# Nanobody swaps against ribonuclease P protein component 1

The target is ribonuclease P protein component 1 from unclassified Candidatus Bathyarchaeota, possibly a single domain of it.

Target sequence: MAVPQAHEILHHELIGLEVEVLEDSNPRNIGIKGTVIDESLNMLVIGQGKPRRVAKKDAVFKFALNGEVVKVEGQALQSRPEDRVKKTIKRRW

Starting nanobody, numbered sequentially along the chain: QVQLQESGGGLVQAGDSLRLSCAASGRTSSILAMGWFRQAPGKEREFVAASGGGNDYADSVKGRFTISRNNAKNTVYLQMNSLKPEDTAVYYCVAWETLGGVHVVSLNNPAYWGQGTQVTVSS

Backbone model:
Amino acid sequence: MAVPQAHEILHHELIGLEVEVLEDSNPRNIGIKGTVIDESLNMLVIGQGKPRRVAKKDAVFKFALNGEVVKVEGQALQSRPEDRVKKTIKRRW
Amino acid sequence: QVQLQESGGGLVQAGDSLRLSCAASGRTSSILAMGWFRQAPGKEREFVAASGGGNDYADSVKGRFTISRNNAKNTVYLQMNSLKPEDTAVYYCVAWETLGGVHVVSLNNPAYWGQGTQVTVSS
Repeated sequence: MAVPQAHEILHHELIGLEVEVLEDSNPRNIGIKGTVIDESLNMLVIGQGKPRRVAKKDAVFKFALNGEVVKVEGQALQSRPEDRVKKTIKRRW
Repeated sequence: QVQLQESGGGLVQAGDSLRLSCAASGRTSSILAMGWFRQAPGKEREFVAASGGGNDYADSVKGRFTISRNNAKNTVYLQMNSLKPEDTAVYYCVAWETLGGVHVVSLNNPAYWGQGTQVTVSS
């Protein structure tokens, strides 16, 4: 699958992307780095050997996207992946 | 337009600390994150730190530098401890605007750059 451009990430499938957890309310999650191997409404599962489950709502993620590095507040990724991917962003301004 | 003004640079000895400040003026409501890049002589500009949606640091400064931000004053600070000669560089304050949504920032492409402040660390 093609890696999304930075502006597309909120509406793109996250499985397969390289990610690092920069912030989280659970400090044990800070520094988790690897590939997104699964996603649900509230969680990312990050693989680096054993899967690590990180709740989206309080986390800030760093994604590596073909020569770009993008910080994303995890609350913006809350939605089931099929719902988030199907949305078309329309700017009303 | 956003203008960024750095202050706090100077000449220090290895092991010393220095605190940089940067104030943003102009259309500051569009700023989502602020931070720092640096450029050593003969080298490419490199990311140092960003504050906005959490804090992020280059590996070379992690544990020694701390970024903080006062959003009400549109001011970012960089506390630089345990300085090394290799930290010698011009330090640029930078600011990011939204990229495709209010919660997304591309760290490679700051929208605004300050004029830079020289930091020199002698051994």

All structures and binding effects here are computed rather than measured, and may be mistaken.

## CDR2 beside the target's strands

The first variant carries D56E in CDR2, where the binder's aspartate rests against target L22 and K62 and forms a salt bridge with K62. It scores below the starting design, which remains the parent. The model cannot place the variant reliably. Since glutamate keeps the charge and adds only a methylene, side-chain reach may matter here.

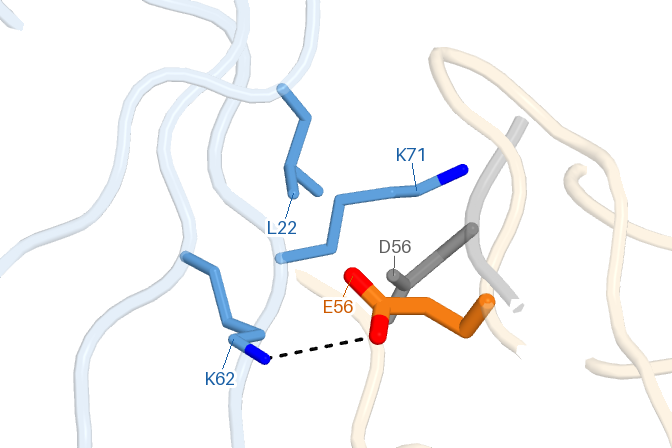
D56E with target L22, K62 and K71, showing the old side chain in gray, the new one in orange and target residues in blue. Here and below, any dashes link polar atoms that lie close in one sampled model; some don't hold up in repeat predictions, and the text doesn't count them.

G53M+D56V replaces a glycine that only grazes target V60, K71 and E73, along with the aspartate paired with K62. Predicted binding is weaker, and no dependable binding mode emerges. Valine cannot form the salt bridge, a plausible cost, though the methionine's effect cannot be separated from it.

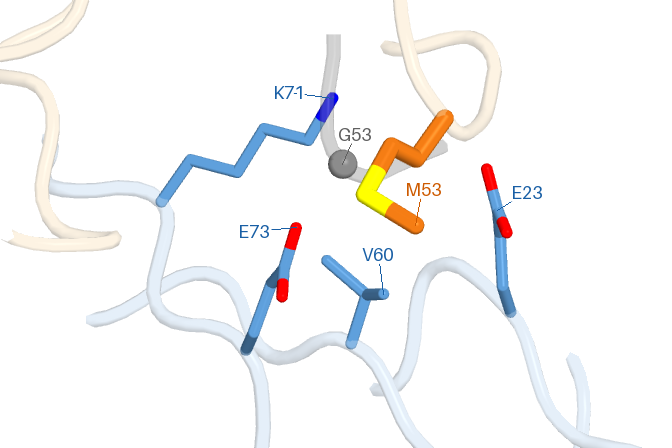
G53M with target E23, V60, K71 and E73.

## CDR3 along the target strand

In V105L+N108I, the binder's V105 pairs backbone to backbone with target K71, while N108 lies against E68 and hydrogen-bonds to the V69 backbone. The variant scores below the parent, and its position on the target is uncertain. Leucine favors an extended strand less than valine does, and isoleucine lacks a hydrogen-bonding side chain, so either swap could loosen the pairing.

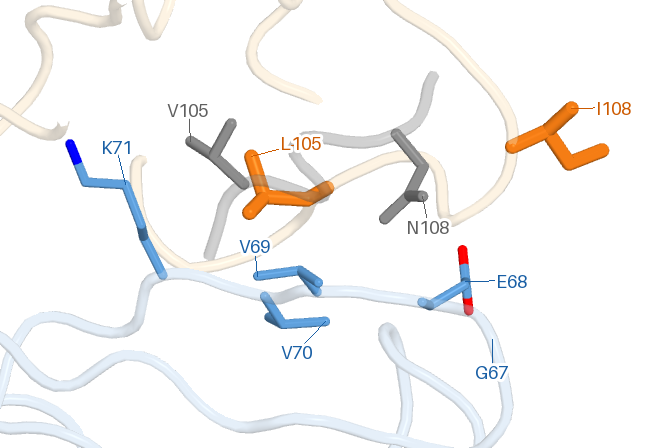
V105L+N108I laid onto the parent's pose, with target G67 through K71.

V105K+N108L alters the same links to target K71, E68 and V69. This pair is predicted to be damaging, again without a settled complex. It puts a positive charge near K71 and, like the previous variant, removes the amide at binder position 108. That shared loss is suggestive, but neither variant isolates it.

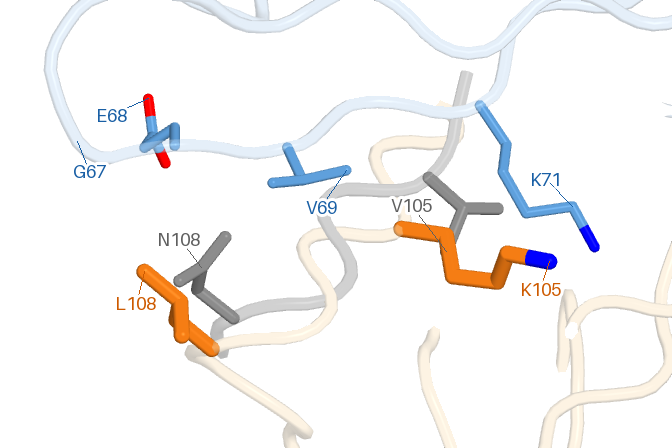
V105K+N108L laid onto the parent's pose, with target G67, E68, V69 and K71.

## Both loops around target K71

G54R+D56N changes a CDR2 glycine whose backbone hydrogen-bonds to target K71, and the aspartate that pairs with K62. Predicted binding is weaker than the parent's, and the geometry is unresolved. Adding a positive charge while removing a negative one probably suits these lysines poorly, and arginine may also crowd the loop.

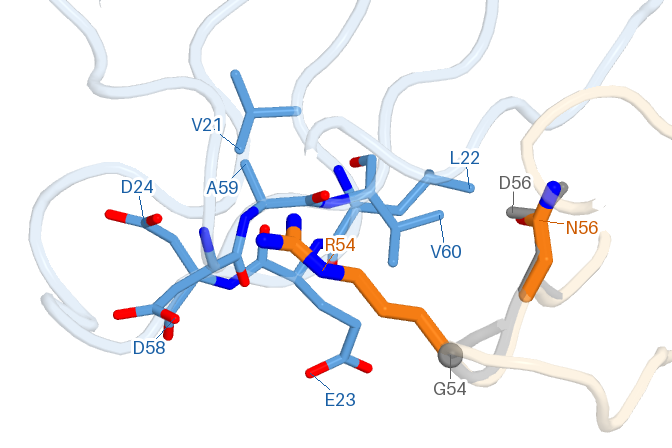
G54R+D56N laid onto the parent's pose, with target V21 through D24 and D58 through V60.

G53L+N109R swaps two lightly engaged residues: G53 skims target V60, K71 and E73, and N109 in CDR3 hardly reaches E68. The variant scores above the parent and takes its place. L53 lies against target K71 and E73 and makes a backbone hydrogen bond to K71, while R109 forms a salt bridge with E68. Leucine may cover the nonpolar stems of those charged side chains as arginine supplies a complementary charge, but their shares of the gain are unknown. The gain comes even though binder D56 loses contact with target L22, and V104 with I9 and L10.

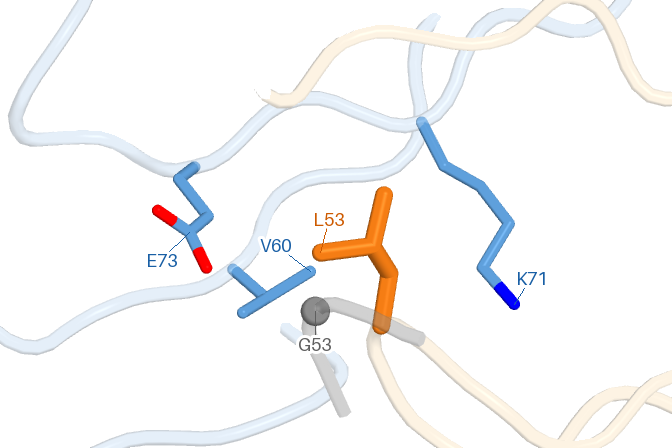
G53L with target V60, K71 and E73.

In N55W+L107F, the binder's N55 has no persistent target partner in this parent, whereas L107 pairs its backbone with target V69 and nestles against V69 and K71. The variant scores far below the parent and cannot be positioned with confidence. One or both aromatic rings may be too bulky for the available space.

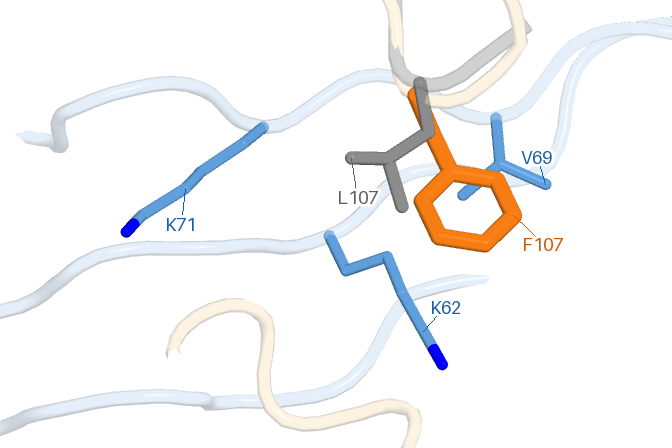
L107F with target K62, V69 and K71.

V104L lengthens a CDR3 side chain that sits between helical A6 and strand residue V72 of the target. The swap is predicted to be damaging. Leucine keeps V72 and reaches L10 and V70, but loses A6. The compact, β-branched valine may fit better between helix and strand, although the contacts alone do not explain the loss.

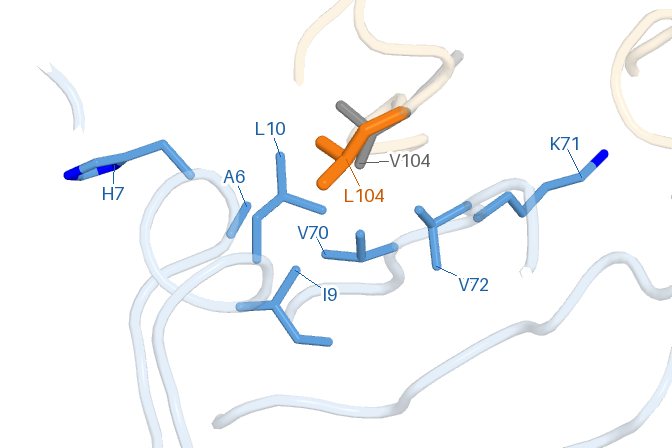
V104L with target A6, H7, I9, L10, V70, K71 and V72.

G52L+L53E alters neighboring CDR2 residues whose backbones both hydrogen-bond to target K71, with L53 also covering K71 and E73. Predicted binding is much weaker, and the model finds no convincing arrangement. Leucine may not fit where glycine lets the backbone approach closely, and glutamate could be repelled by target E73.

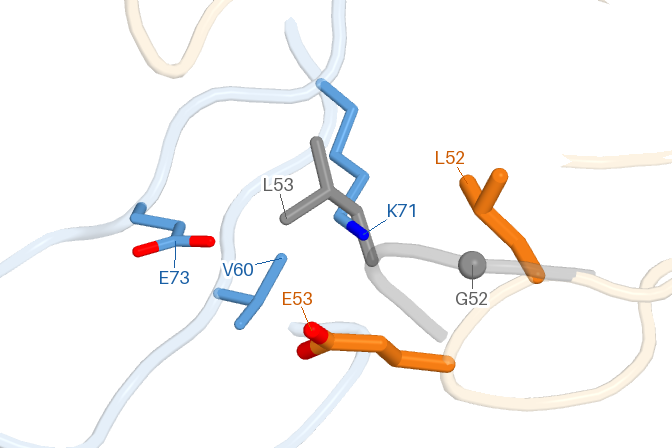
G52L+L53E with target V60, K71 and E73.

V105I adds a methylene to the CDR3 residue that pairs with the backbone of target K71. It is predicted to be advantageous and becomes the parent. I105 retains the backbone bond and now also presses against K71. Unlike the leucine and lysine tried here alongside other swaps, isoleucine keeps valine's β-branching, which probably preserves the strand while adding nonpolar contact.

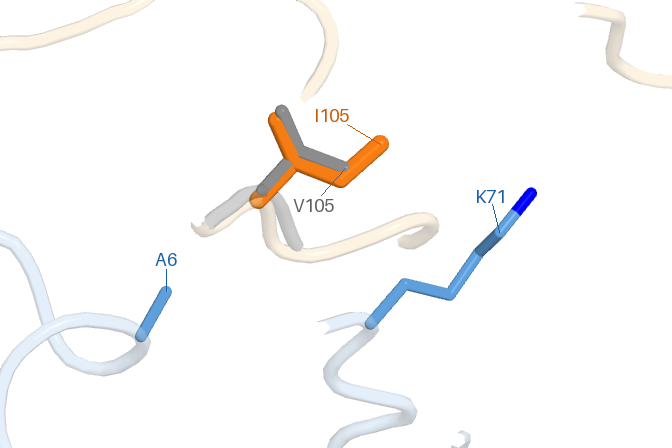
V105I with target A6 and K71.

R109H replaces the binder arginine that forms a salt bridge with target E68. The swap is predicted to be tolerated, scoring about level with the parent, which keeps R109. Histidine hydrogen-bonds to E68 instead. Binder L53 gains contact with target V60, while L107 loses its contact with K71 and N108 its bond to V69. A polar partner for E68 may be enough without a full charge.

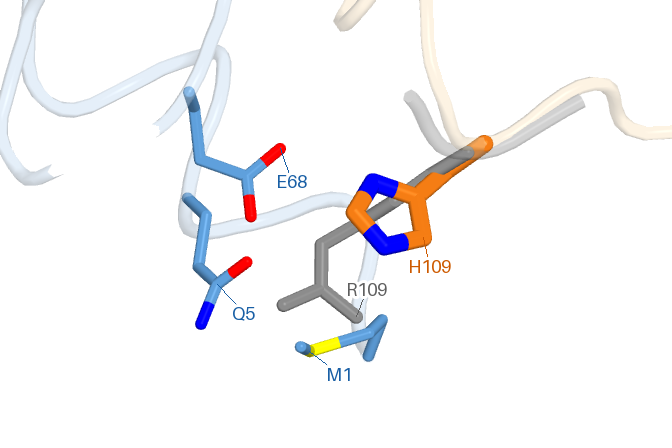
R109H with target M1, Q5 and E68.

N55G+L107P changes the largely unengaged N55 and the leucine that pairs with target V69 and touches K71. The variant falls far below the parent, with no trustworthy model of the complex. Proline lacks a backbone NH and fits strands poorly, so it probably disrupts the pairing with V69, though added flexibility from glycine could contribute.

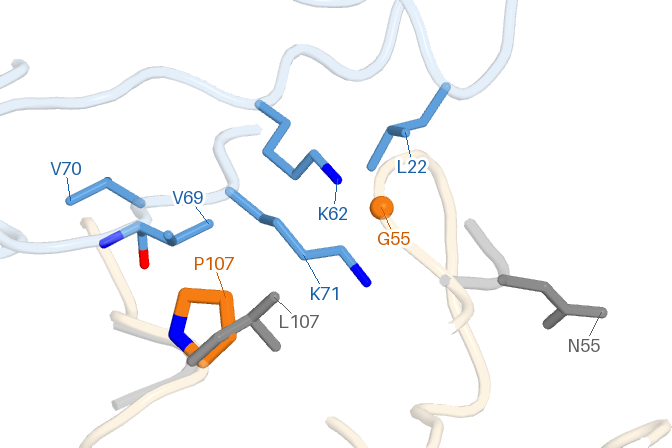
N55G+L107P laid onto the parent's pose, with target L22, K62, V69, V70 and K71.

G54V places a branched side chain on a CDR2 residue whose backbone now hydrogen-bonds to both target E23 and K71. It is predicted to be severely damaging, and the binder's placement becomes unreliable. The loop may need glycine's small size or its unusual backbone angles to make those bonds.

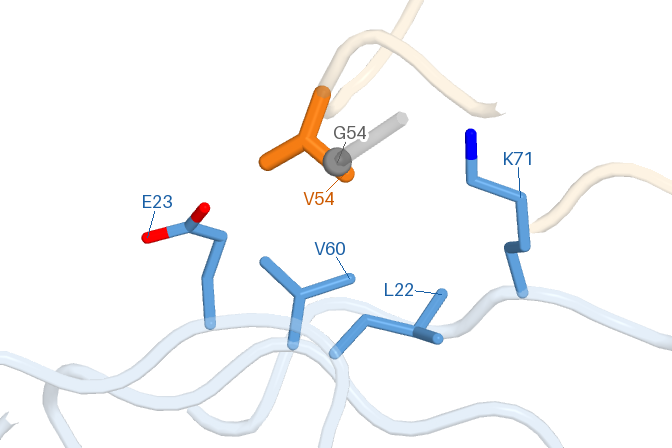
G54V with target L22, E23, V60 and K71.

## The target's N-terminal helix and the CDR2 turn

V102M lengthens a CDR3 residue that leans on L10 in the target helix. It scores below the parent. Methionine keeps L10 and also reaches H7, so wider contact does not ensure a better prediction. The contacts offer no explanation, though ordering a flexible side chain may carry a cost.

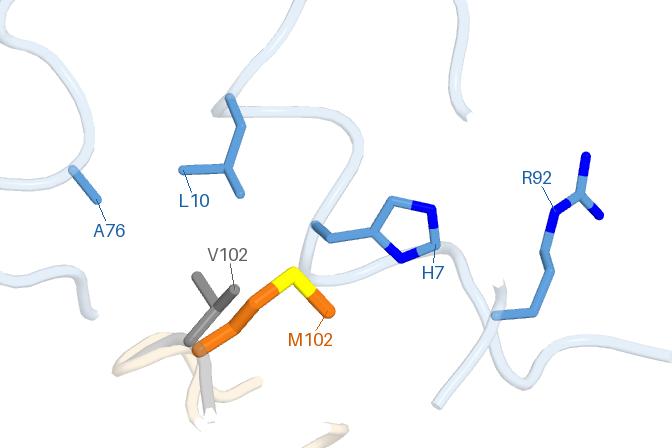
V102M with target H7, L10, A76 and R92.

G54Y puts an aromatic ring on the binder glycine that bonds to target E23 and K71. Predicted binding is far weaker, and no clear binding mode is found. Together with valine, and less directly arginine, this suggests that the position has little tolerance for a side chain.

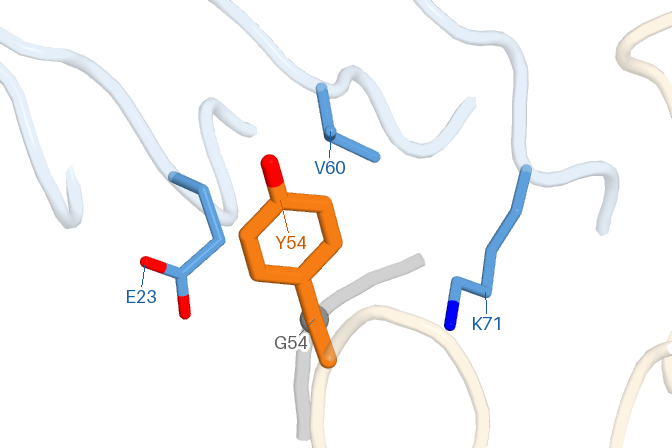
G54Y with target E23, V60 and K71.

N55T+L99Y changes N55, still without a regular partner, and L99 in CDR3, which touches target H7. The variant scores above the parent, and both swaps are carried forward. Y99 spreads over target V3, P4 and H7 and makes a backbone hydrogen bond with H7, while T55 remains unengaged. A flat ring suits proline and histidine surfaces, making tyrosine a plausible contributor, but an effect of threonine on loop shape cannot be excluded.

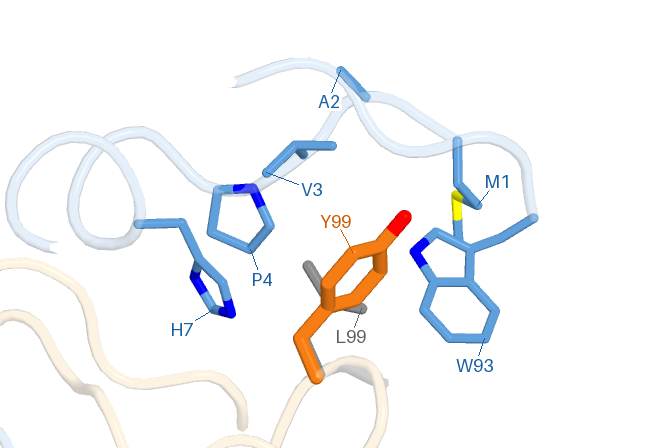
L99Y with target M1 through P4, H7 and W93.

G52T+D56N replaces a binder glycine whose backbone bonds to target K71, and the aspartate that now forms salt bridges with both K62 and K71. It scores far below the parent and is not kept. Its orientation on the target is undetermined. Asparagine preserves the aspartate's size but not its charge, and threonine may crowd the approach to K71, so either could be responsible.

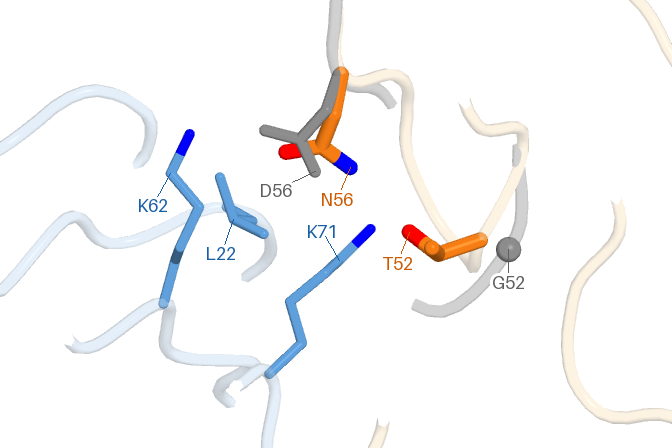
G52T+D56N laid onto the parent's pose, with target L22, K62 and K71.

## The interface as a whole

The best design carries G53L+N55T+L99Y+V105I+N109R. It scores far above the starting design, and its interface is predicted with confidence.

Final sequence: QVQLQESGGGLVQAGDSLRLSCAASGRTSSILAMGWFRQAPGKEREFVAASGLGTDYADSVKGRFTISRNNAKNTVYLQMNSLKPEDTAVYYCVAWETYGGVHVISLNRPAYWGQGTQVTVSS

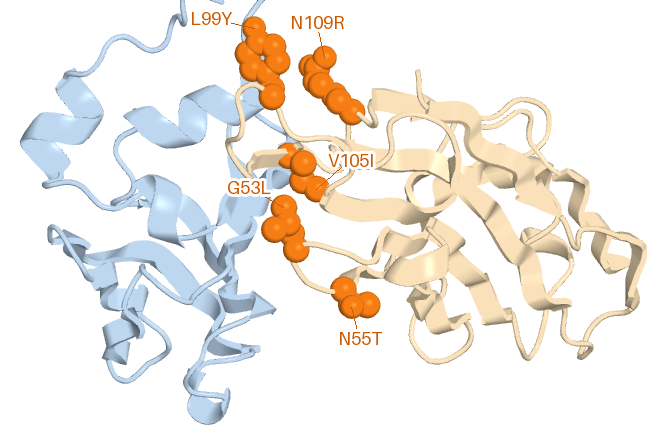
The final complex, with the target in pale blue, the binder in pale orange and side chains that differ from the start as orange spheres.

The predictions favor a CDR3 that runs along the target strand, with the backbones of binder H103, I105 and L107 pairing with target E73, K71 and V69. Position 105 does best with β-branched isoleucine, and 107 with leucine. Target E68 is met by polar residues: S106, N108, and arginine or histidine at 109. Toward the target helix, the models prefer compact valines at 102 and 104, and the best design lays Y99 over target V3, P4 and H7.

In CDR2, the predictions favor glycine at 52 and 54, whose backbones bond to target K71, with leucine between them covering K71 and E73. They also favor a short, negative D56 facing target K62 and K71. Binder position 55 makes no lasting contact in the best design.

The clearest changes to avoid, each tested alone, are valine or tyrosine at 54 and longer side chains at 56, 102 and 104. Paired swaps also argue, less decisively, against a side chain at 52, glutamate at 53, a neutral residue at 56, proline or phenylalanine at 107, and a hydrophobic residue at 108.